# Reading a minibinder interface on SarZ, one variant at a time

Target, HTH-type transcriptional regulator SarZ (possibly one domain of it): MTFQLSLSNLLTKAAREVTRRYQREVAPYGITASQAGLIFFLEKTGPTCQVRLAQILHLDKTNVNAMVRKLEQAGFLVQERDEDDARRSRIALTPKGKKLSVKLGDVDRRVGDEFNALAGSAENETIIREYLEKIVFPSSDQGEE

Starting binder, an 85-residue minibinder: PSEEELEEFFEQYEEHFLDMIEDIIEDYEMAKQEIIDNFDGDDDDDDDDDDLKAALASLDEKYAQELIQDLFFLLFDFFNQLAKQ

Folding the sequences together gives this model.
């Protein structure tokens, strides 16, 4: 008889390994994986207020505020006042931040390709992707045959 | 199950238990250092010190809850698999 990690334990452990890999890959750019995620999110969505960033990224509001200030000091983003609420700011990428987001996209593709290769075949990758999508998007199933 | 099979089963559980603790500690230390670095004191303000303490306390609570939850589920799996024998 052998003890096996459950799939749920394996998923948690795999998520940690993916995060650690991204942290190592983005470290040469002087940022963390969390900061890279924020920059990548802003590139995809455009200017967003800090409260919304914390909610969408599931990050602590205090930590998001510090991350935003740090990235602003580094020249990657700017804060702009919201016309509807002067006490709220919108966070947007600078041109320097946009250039960094392109490099982060290259990292994402390279690391993603390496993890996808662990599936061993395109058929296996499809099976694994369908399984993971059911976990991540449980109410948006596309209906499979 | 034989005594040898039970010893192997427990040893495999113990390995995963220790790996899980090590993983969580490593993630915690990395997250802690990131928070400290984000509050790097360029424009020192008494509110910044309170904000840092709050962020670290929130991090401590998050990782304590995660550790307890992950250990509980691992232990649950251990006893469920043992009980099936």
């Amino acid at each position: 008889m052998t003890f096996q990690l459950s799939l749920s334990n394996l998923l948690t452990k795999a998520a940690r390994e993916v995060t650690r890999r991204y942290q190592r890959e983005v470290a040469p750019y002087g940022i963390t994986a969390s900061q890279a995620g924020l920059i990548f999110f802003l590139e995809k969505t455009g200017p967003t207020c800090q409260v919304r960033l914390a909610q969408i990224l599931h990050l602590d509001k205090t930590n998001v505020n510090a991350m935003v200030r740090k990235l602003e000091q580094a020249g990657f983003l700017v804060q702009e006042r919201d016309e509807d609420d002067a006490r709220r700011s919108r966070i947007a990428l600078t041109p320097k931040g946009k250039k960094l987001s392109v490099k982060l996209g290259d990292v994402d593709r390279r690391v993603g390709d390496e993890f996808n290769a662990l599936a061993g075949s395109a058929e296996n990758e499809t099976i694994i992707r369908e399984y993971l999508e059911k976990i991540v998007f449980p109410s948006s199933d596309q209906g499979e045959e | 199950p034989s005594e040898e099979e039970l010893e192997e089963f427990f040893e495999q559980y113990e390995e995963h238990f220790l790996d899980m603790i090590e993983d969580i500690i490593e993630d915690y230390e990395m997250a802690k250092q990131e928070i400290i670095d984000n509050f790097d004191g360029d424009d020192d303000d008494d509110d910044d010190d309170d904000d840092l303490k709050a962020a670290l306390a929130s991090l401590d609570e998050k990782y304590a809850q995660e550790l307890i939850q992950d250990l509980f589920f691992l232990l649950f799996d251990f006893f469920n698999q043992l009980a099936k024998q």

The target is annotated as a SarZ protein from Spirochaetota, and helix-turn-helix regulators of this kind typically bind DNA. The structures and the binding outcomes below are all computed, so treat them as a model's reasonable guesses, not as measurements.

The site has three parts. The first is the target's N-terminal tail, Met1 to Ser6, where Phe3 is the centrepiece. In the starting model, the binder's Phe9, Gln12, Tyr13 and His16 from helix 1 meet this tail, as do Leu74, Asp77, Phe78 and Gln81 from helix 2. The second is a basic stretch of target helix carrying Lys13, Arg16 and Arg20, faced by the binder's acidic Asp23, Glu26, Asp27, Glu66 and Asp70. The third is a mixed patch around the target's Thr32, Gln35, Thr62, Ala66 and Met67, met by the binder's Glu34, Asn38, Phe39 and Asp51.

Each variant below is compared with the baseline, meaning the best design so far. A variant becomes the new baseline only if it is predicted to bind better.

## 1. Phe9Ile + Gln12Met

Set against the baseline, Phe9Ile + Gln12Met is predicted to underperform it, so the starting design stays. In the baseline, Phe9 packs against the target's Met1, Thr2 and Phe3, while Gln12 touches Thr2 and hydrogen-bonds to the backbone of Phe3. The model places neither new side chain with confidence. A plausible reason is that isoleucine gives up an aromatic ring and methionine cannot replace the amide's hydrogen bond. The two effects are not separated.

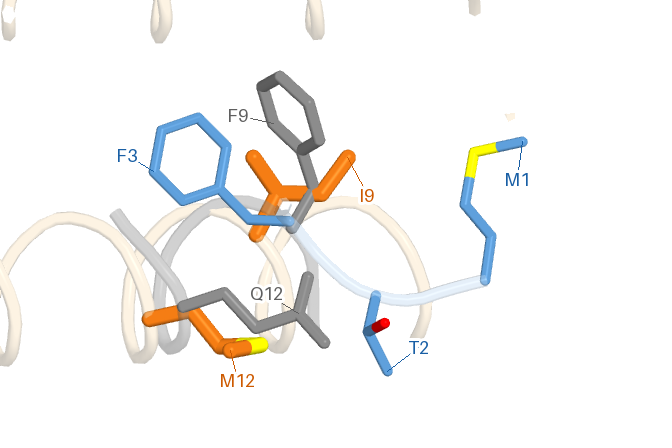
Close-up of Phe9Ile + Gln12Met beside the target's Met1, Thr2 and Phe3, with the old side chains in gray, the new ones in orange and the target residues in blue. In every panel, a dashed line is a polar contact in that particular model; the discussion ignores those that don't recur across predictions.

## 2. Ile24Glu + Asp27Glu + Asp40Glu

Grafting Ile24Glu + Asp27Glu + Asp40Glu onto the baseline is predicted to leave its grip on the target unchanged, and the baseline stays. Ile24 has only marginal contact with the target's Arg16, whereas Glu24 forms a salt bridge with it. Glu27 keeps the salt bridge to Arg16 but loses the one Asp27 also makes to Arg20. At position 40, a faint contact with Lys70 disappears. Elsewhere, Phe39 gains contact with Asn63 and Met30 loses Gln23. The charge pairs gained and lost may roughly cancel.

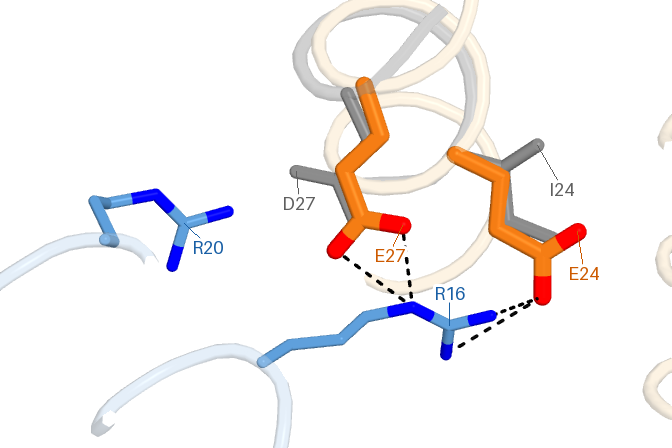
Close-up of Ile24Glu and Asp27Glu near the target's Arg16 and Arg20.

## 3. Ala55Trp

For the Ala55Trp variant, the predicted strength of binding shrinks, and the baseline is kept. Ala55, on helix 2, makes no steady contact with the target, so there is nothing obvious to lose. The tryptophan, however, has no reliable position in the model. Its bulk may simply be too much for this spot, though the contacts cannot confirm that.

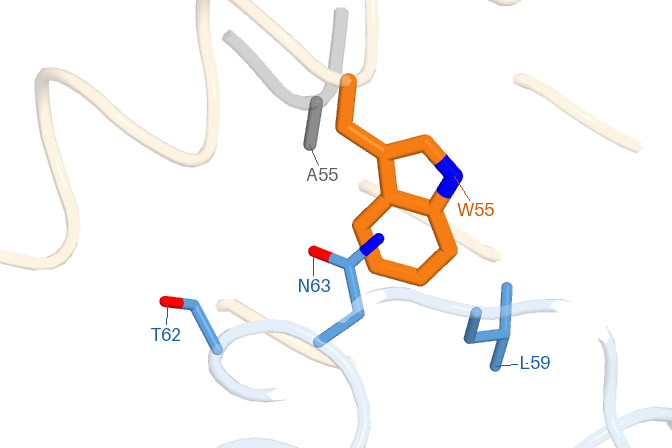
Close-up of Ala55Trp near the target's Leu59, Thr62 and Asn63.

## 4. Met20Phe + Ala55Leu

Met20Phe + Ala55Leu has a predicted consequence for complex formation with the target: a gain. Both substitutions carry forward into a new baseline. Neither original residue has a steady target contact. Phe20 now packs against the target's Leu5, Asn9 and Lys13, and Leu55 reaches Asp60, Thr62 and Asn63. The likely reason is added nonpolar contact at two previously idle positions. How much each contributes is unknown, but leucine is a far smaller addition at 55 than the tryptophan tried before.

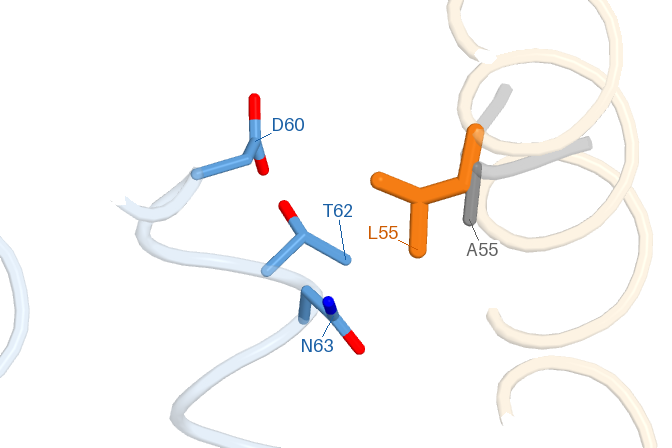
Close-up of Ala55Leu with the target's Asp60, Thr62 and Asn63.

## 5. His16Gln + Asp19Ser

His16Gln + Asp19Ser is a predicted gain for binding, and both substitutions join the baseline. Gln16 keeps the contacts His16 has with the target's Phe3 and Leu5. Ser19 exchanges a salt bridge with Lys13 for a hydrogen bond to the same residue. Further along, the backbone of Phe73 gains a hydrogen bond to Asn9, while Phe78 loses its firm packing on Phe3. These changes point in different directions, so the contacts do not clearly explain the improvement.

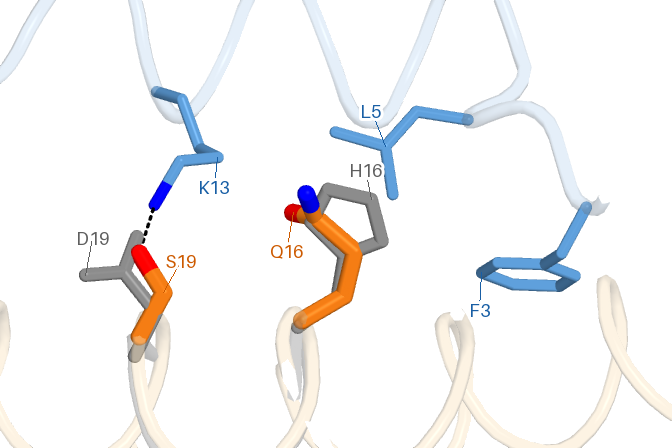
Close-up of His16Gln + Asp19Ser with the target's Phe3, Leu5 and Lys13.

## 6. Asn38Thr + Asp51Gln

Set against the baseline, Asn38Thr + Asp51Gln is predicted to underperform it and is dropped. Asn38 hydrogen-bonds to the target's Gln35 and Asn63 and packs against Ala66 and Met67. Thr38 keeps only Ala66. Gln51 still packs on Thr62, just as Asp51 does. The visible damage is therefore at position 38, where threonine lacks asparagine's amide, but the pair was not split, so Asp51Gln may also contribute.

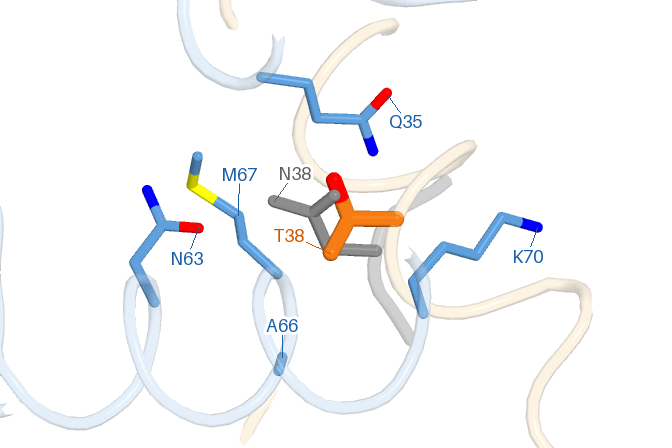
Close-up of Asn38Thr near the target's Gln35, Asn63, Ala66, Met67 and Lys70.

## 7. Phe39Glu + Leu55Tyr

Grafting Phe39Glu + Leu55Tyr onto the baseline is predicted to loosen its grip on the target by a large margin, so the baseline stands. Phe39 packs on the target's Ala66, and Glu39 has no steady contact at all. Leu55 touches Asp60, Thr62 and Asn63, while Tyr55 only grazes Asn63. Nearby, Asn38 loses its hydrogen bond to Asn63 and its packing on Met67, and Asp23 picks up contact with Arg16. A charged group is probably a poor substitute for a ring facing alanine, but the shares of the two substitutions remain open.

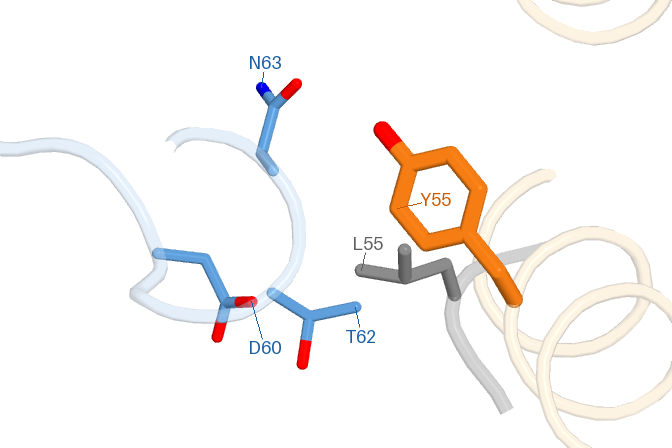
Close-up of Leu55Tyr with the target's Asp60, Thr62 and Asn63.

## 8. Phe78Ser

For the Phe78Ser variant, the predicted strength of binding shrinks, and the baseline stays. Phe78 makes only slight contact with the target's Phe3, and Ser78 actually packs on it. The losses are in the neighbours: the backbone of Phe73 no longer hydrogen-bonds to Asn9, and Asp77 drops its packing on Phe3 and its hydrogen bond to the backbone of Ser6. Asp42 does gain a salt bridge with Arg69. Replacing a large aromatic residue with a small polar one may unsettle this end of helix 2.

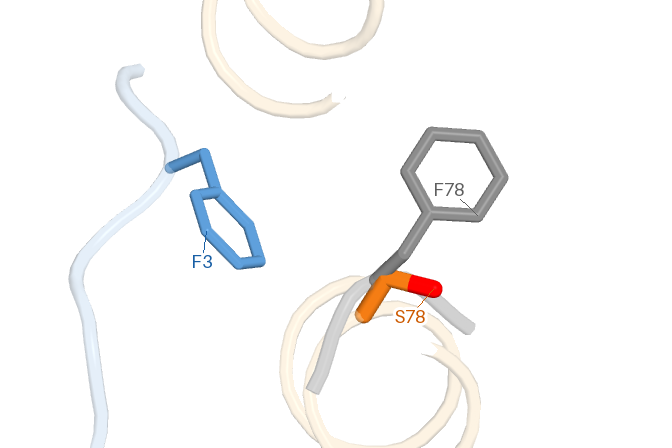
Close-up of Phe78Ser beside the target's Phe3.

## 9. Ser19His + Asp23Leu

Ser19His + Asp23Leu has this predicted consequence for complex formation with the target: no difference. The baseline is unchanged. His19 loses the hydrogen bond Ser19 makes to Lys13. Asp23 has salt bridges to Lys13 and Arg20 but also sits near the target's like-charged Glu17; Leu23 simply packs on Arg20. Around them, Asp70 gains a salt bridge with Lys13, while Asp27 loses its own with Arg16. Leucine removes an attraction and a repulsion together, which may be why the result is level.

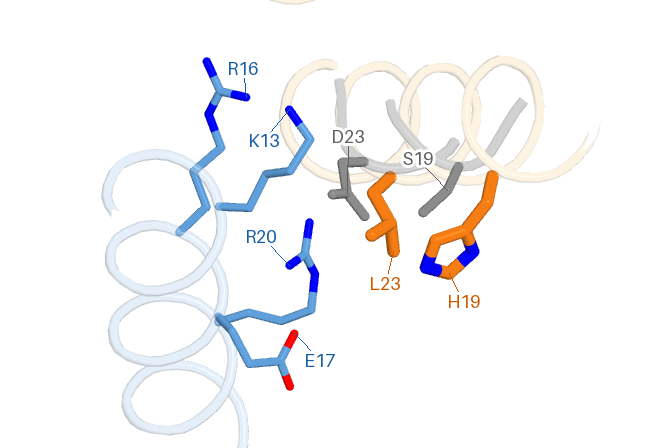
Close-up of Ser19His + Asp23Leu near the target's Lys13, Arg16, Glu17 and Arg20.

## 10. Asp51Asn

Asp51Asn is predicted to be binding-neutral, so the baseline stays as it is. Asp51 packs on the target's Thr62, and Asn51 does the same. The only other change is that Asp23 now also packs on Arg16. Asp51 has no salt bridge to the target, so removing its charge plausibly costs little.

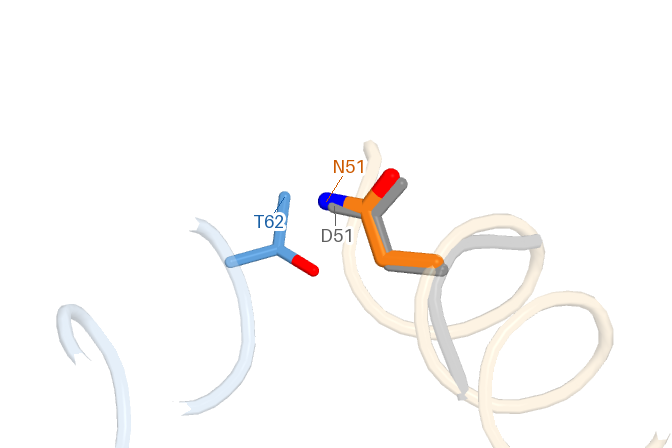
Close-up of Asp51Asn against the target's Thr62.

## 11. Asp27Glu + Met30Ile

Set against the baseline, Asp27Glu + Met30Ile is predicted to match it, and it is not carried forward. Asp27 has salt bridges to the target's Arg16 and Arg20. Glu27 keeps the first, adds packing on Arg16 and gives up the second. Ile30 packs on Gln23 as Met30 does. Both substitutions preserve the character of the original residue, acidic at 27 and nonpolar at 30, which fits the flat result.

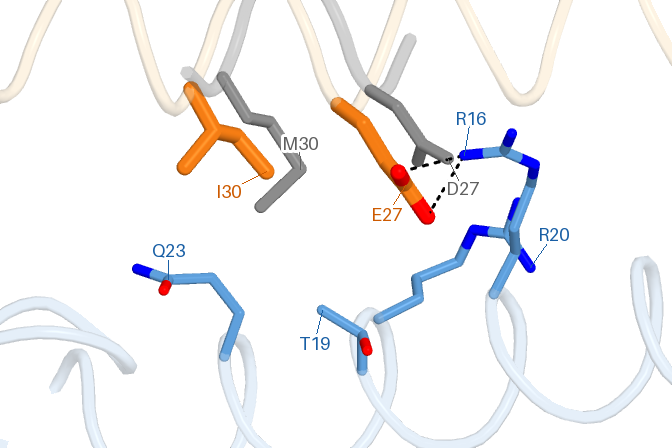
Close-up of Asp27Glu + Met30Ile with the target's Arg16, Thr19, Arg20 and Gln23.

## 12. Phe78Trp + Gln81Glu

Grafting Phe78Trp + Gln81Glu onto the baseline is predicted to loosen its grip on the target, so it is set aside. Trp78 packs on the target's Phe3 more firmly than Phe78 does. Gln81 packs on Phe3 and hydrogen-bonds to the backbone of Gln4; Glu81 keeps the packing but not the hydrogen bond. Losing that polar contact is a reasonable suspect, although Trp78 cannot be cleared without a separate test.

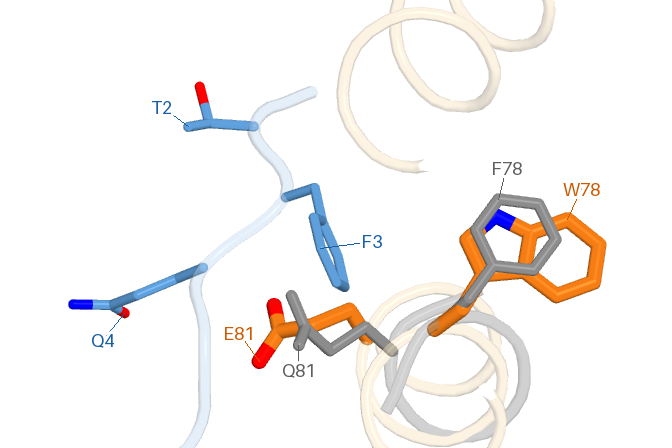
Close-up of Phe78Trp + Gln81Glu near the target's Thr2, Phe3 and Gln4.

## 13. Tyr13Phe + Leu74Tyr

For the Tyr13Phe + Leu74Tyr variant, the predicted strength of binding shrinks, and the baseline holds. Phe13 still packs on the target's Phe3. Tyr74 keeps Phe3 and adds Leu5, and Phe78 also settles on Phe3. The one recorded loss is the hydrogen bond from the backbone of Phe73 to Asn9. On balance, the contacts do not explain the drop.

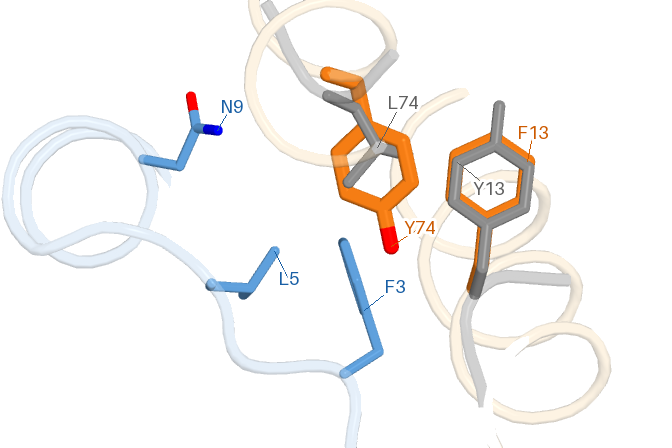
Close-up of Tyr13Phe + Leu74Tyr around the target's Phe3, Leu5 and Asn9.

## 14. Asp27Met

Asp27Met has a predicted consequence for complex formation with the target: a gain. It enters the baseline. Asp27 makes salt bridges to the target's Arg16 and Arg20. Met27 gives up both and instead packs across Arg16, Thr19 and Arg20, while Asp23 adds packing on Arg16. Arginine has a long hydrocarbon stretch below its charge, so a long nonpolar side chain can plausibly rest against it. Acidic neighbours such as Asp23 and Glu26 remain to face the positive charges.

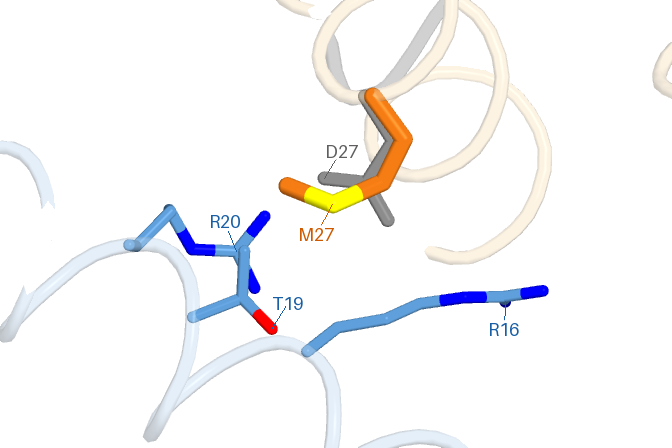
Close-up of Asp27Met with the target's Arg16, Thr19 and Arg20.

## 15. Asp42Thr + Asp51Asn + Phe78Tyr

Asp42Thr + Asp51Asn + Phe78Tyr is a predicted gain for binding, and all three substitutions are carried forward. Asp42 has no steady contact, whereas Thr42 hydrogen-bonds to and packs on the target's Arg69. Asn51 still packs on Thr62. Tyr78 packs on Phe3, which Phe78 scarcely reaches. Asp51Asn was neutral alone on an earlier baseline, so the new contacts at 42 and 78 are the likelier sources, but nothing separates them.

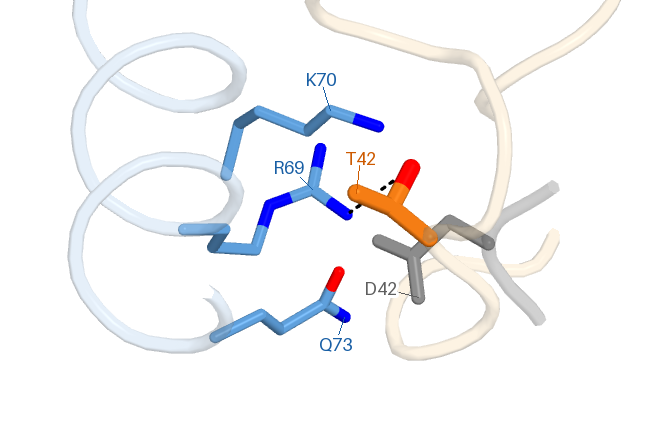
Close-up of Asp42Thr near the target's Arg69, Lys70 and Gln73.

## 16. Gln12Tyr + Gln81Phe

Set against the baseline, Gln12Tyr + Gln81Phe is predicted to underperform it by a wide margin, and the baseline stays. Tyr12 packs on the target's Phe3 but loses Thr2 and the hydrogen bond to Phe3's backbone. Phe81 packs on Met1, Thr2 and Phe3 but loses the hydrogen bond to Gln4's backbone. Meanwhile Pro1, Leu6 and Phe9 all come away from Met1. Extra aromatic surface apparently does not repay the lost polar contacts, though the two positions are not separated.

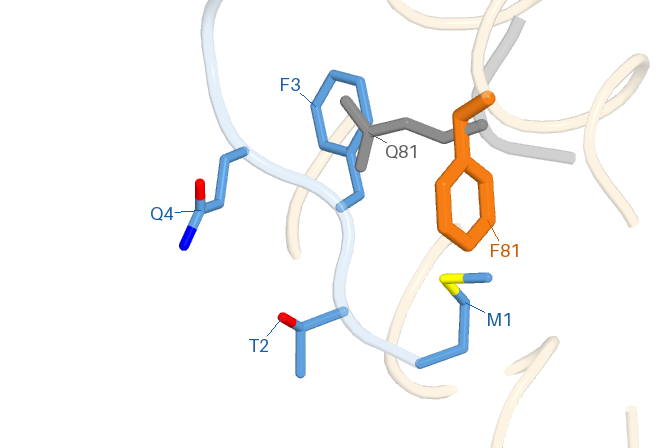
Close-up of Gln81Phe with the target's Met1, Thr2, Phe3 and Gln4.

## The final design

The best design overall is the baseline left standing after variant 15. It carries Met20Phe, Ala55Leu, His16Gln, Asp19Ser, Asp27Met, Asp42Thr, Asp51Asn and Phe78Tyr, and is predicted to bind far better than the starting design.

Final binder: PSEEELEEFFEQYEEQFLSFIEDIIEMYEMAKQEIIDNFDGTDDDDDDDDNLKALLASLDEKYAQELIQDLFFLLFDYFNQLAKQ

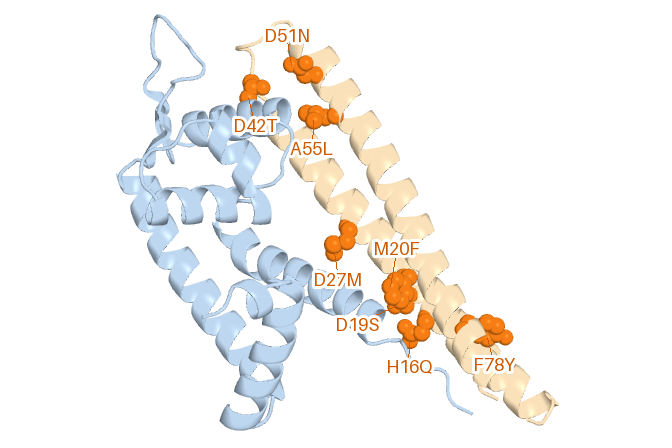
The whole final complex, with the target in pale blue, the binder in pale orange and the side chains that differ from the start shown as orange spheres.

## What this target wants from a binder

Around the target's N-terminal tail, the predictions favor aromatic and nonpolar side chains combined with precise polar ones. Keep Phe9, Tyr13 and Leu74. Keep glutamine at 12 and 81, where the amides hydrogen-bond to the tail's backbone; every replacement tried there scored worse, though always in a pair. Position 78 favors a large aromatic: serine alone is worse, tyrosine belongs to a winning set, and tryptophan appears only in a losing pair.

Along the basic helix, acidic residues such as Asp23 and Glu26 suit Arg16, Arg20 and Lys13, but more charge is not automatically better. Methionine at 27 is the clearest single gain, while glutamate there looks neutral in two combinations. Leucine at 23 is also tolerated alongside Ser19His. Phe20, Gln16 and Ser19 come from winning pairs, so their individual value is unproven.

On the third patch, the predictions favor Asn38 for its hydrogen bonds, nonpolar Phe39 over a charge, and a mid-sized leucine at 55 over tryptophan or, less certainly, tyrosine. Thr42 is a promising partner for Arg69. Position 51 accepts asparagine without cost. Above all, avoid swapping a hydrogen-bonding amide for bulk, or burying a charge where the target offers only a nonpolar surface.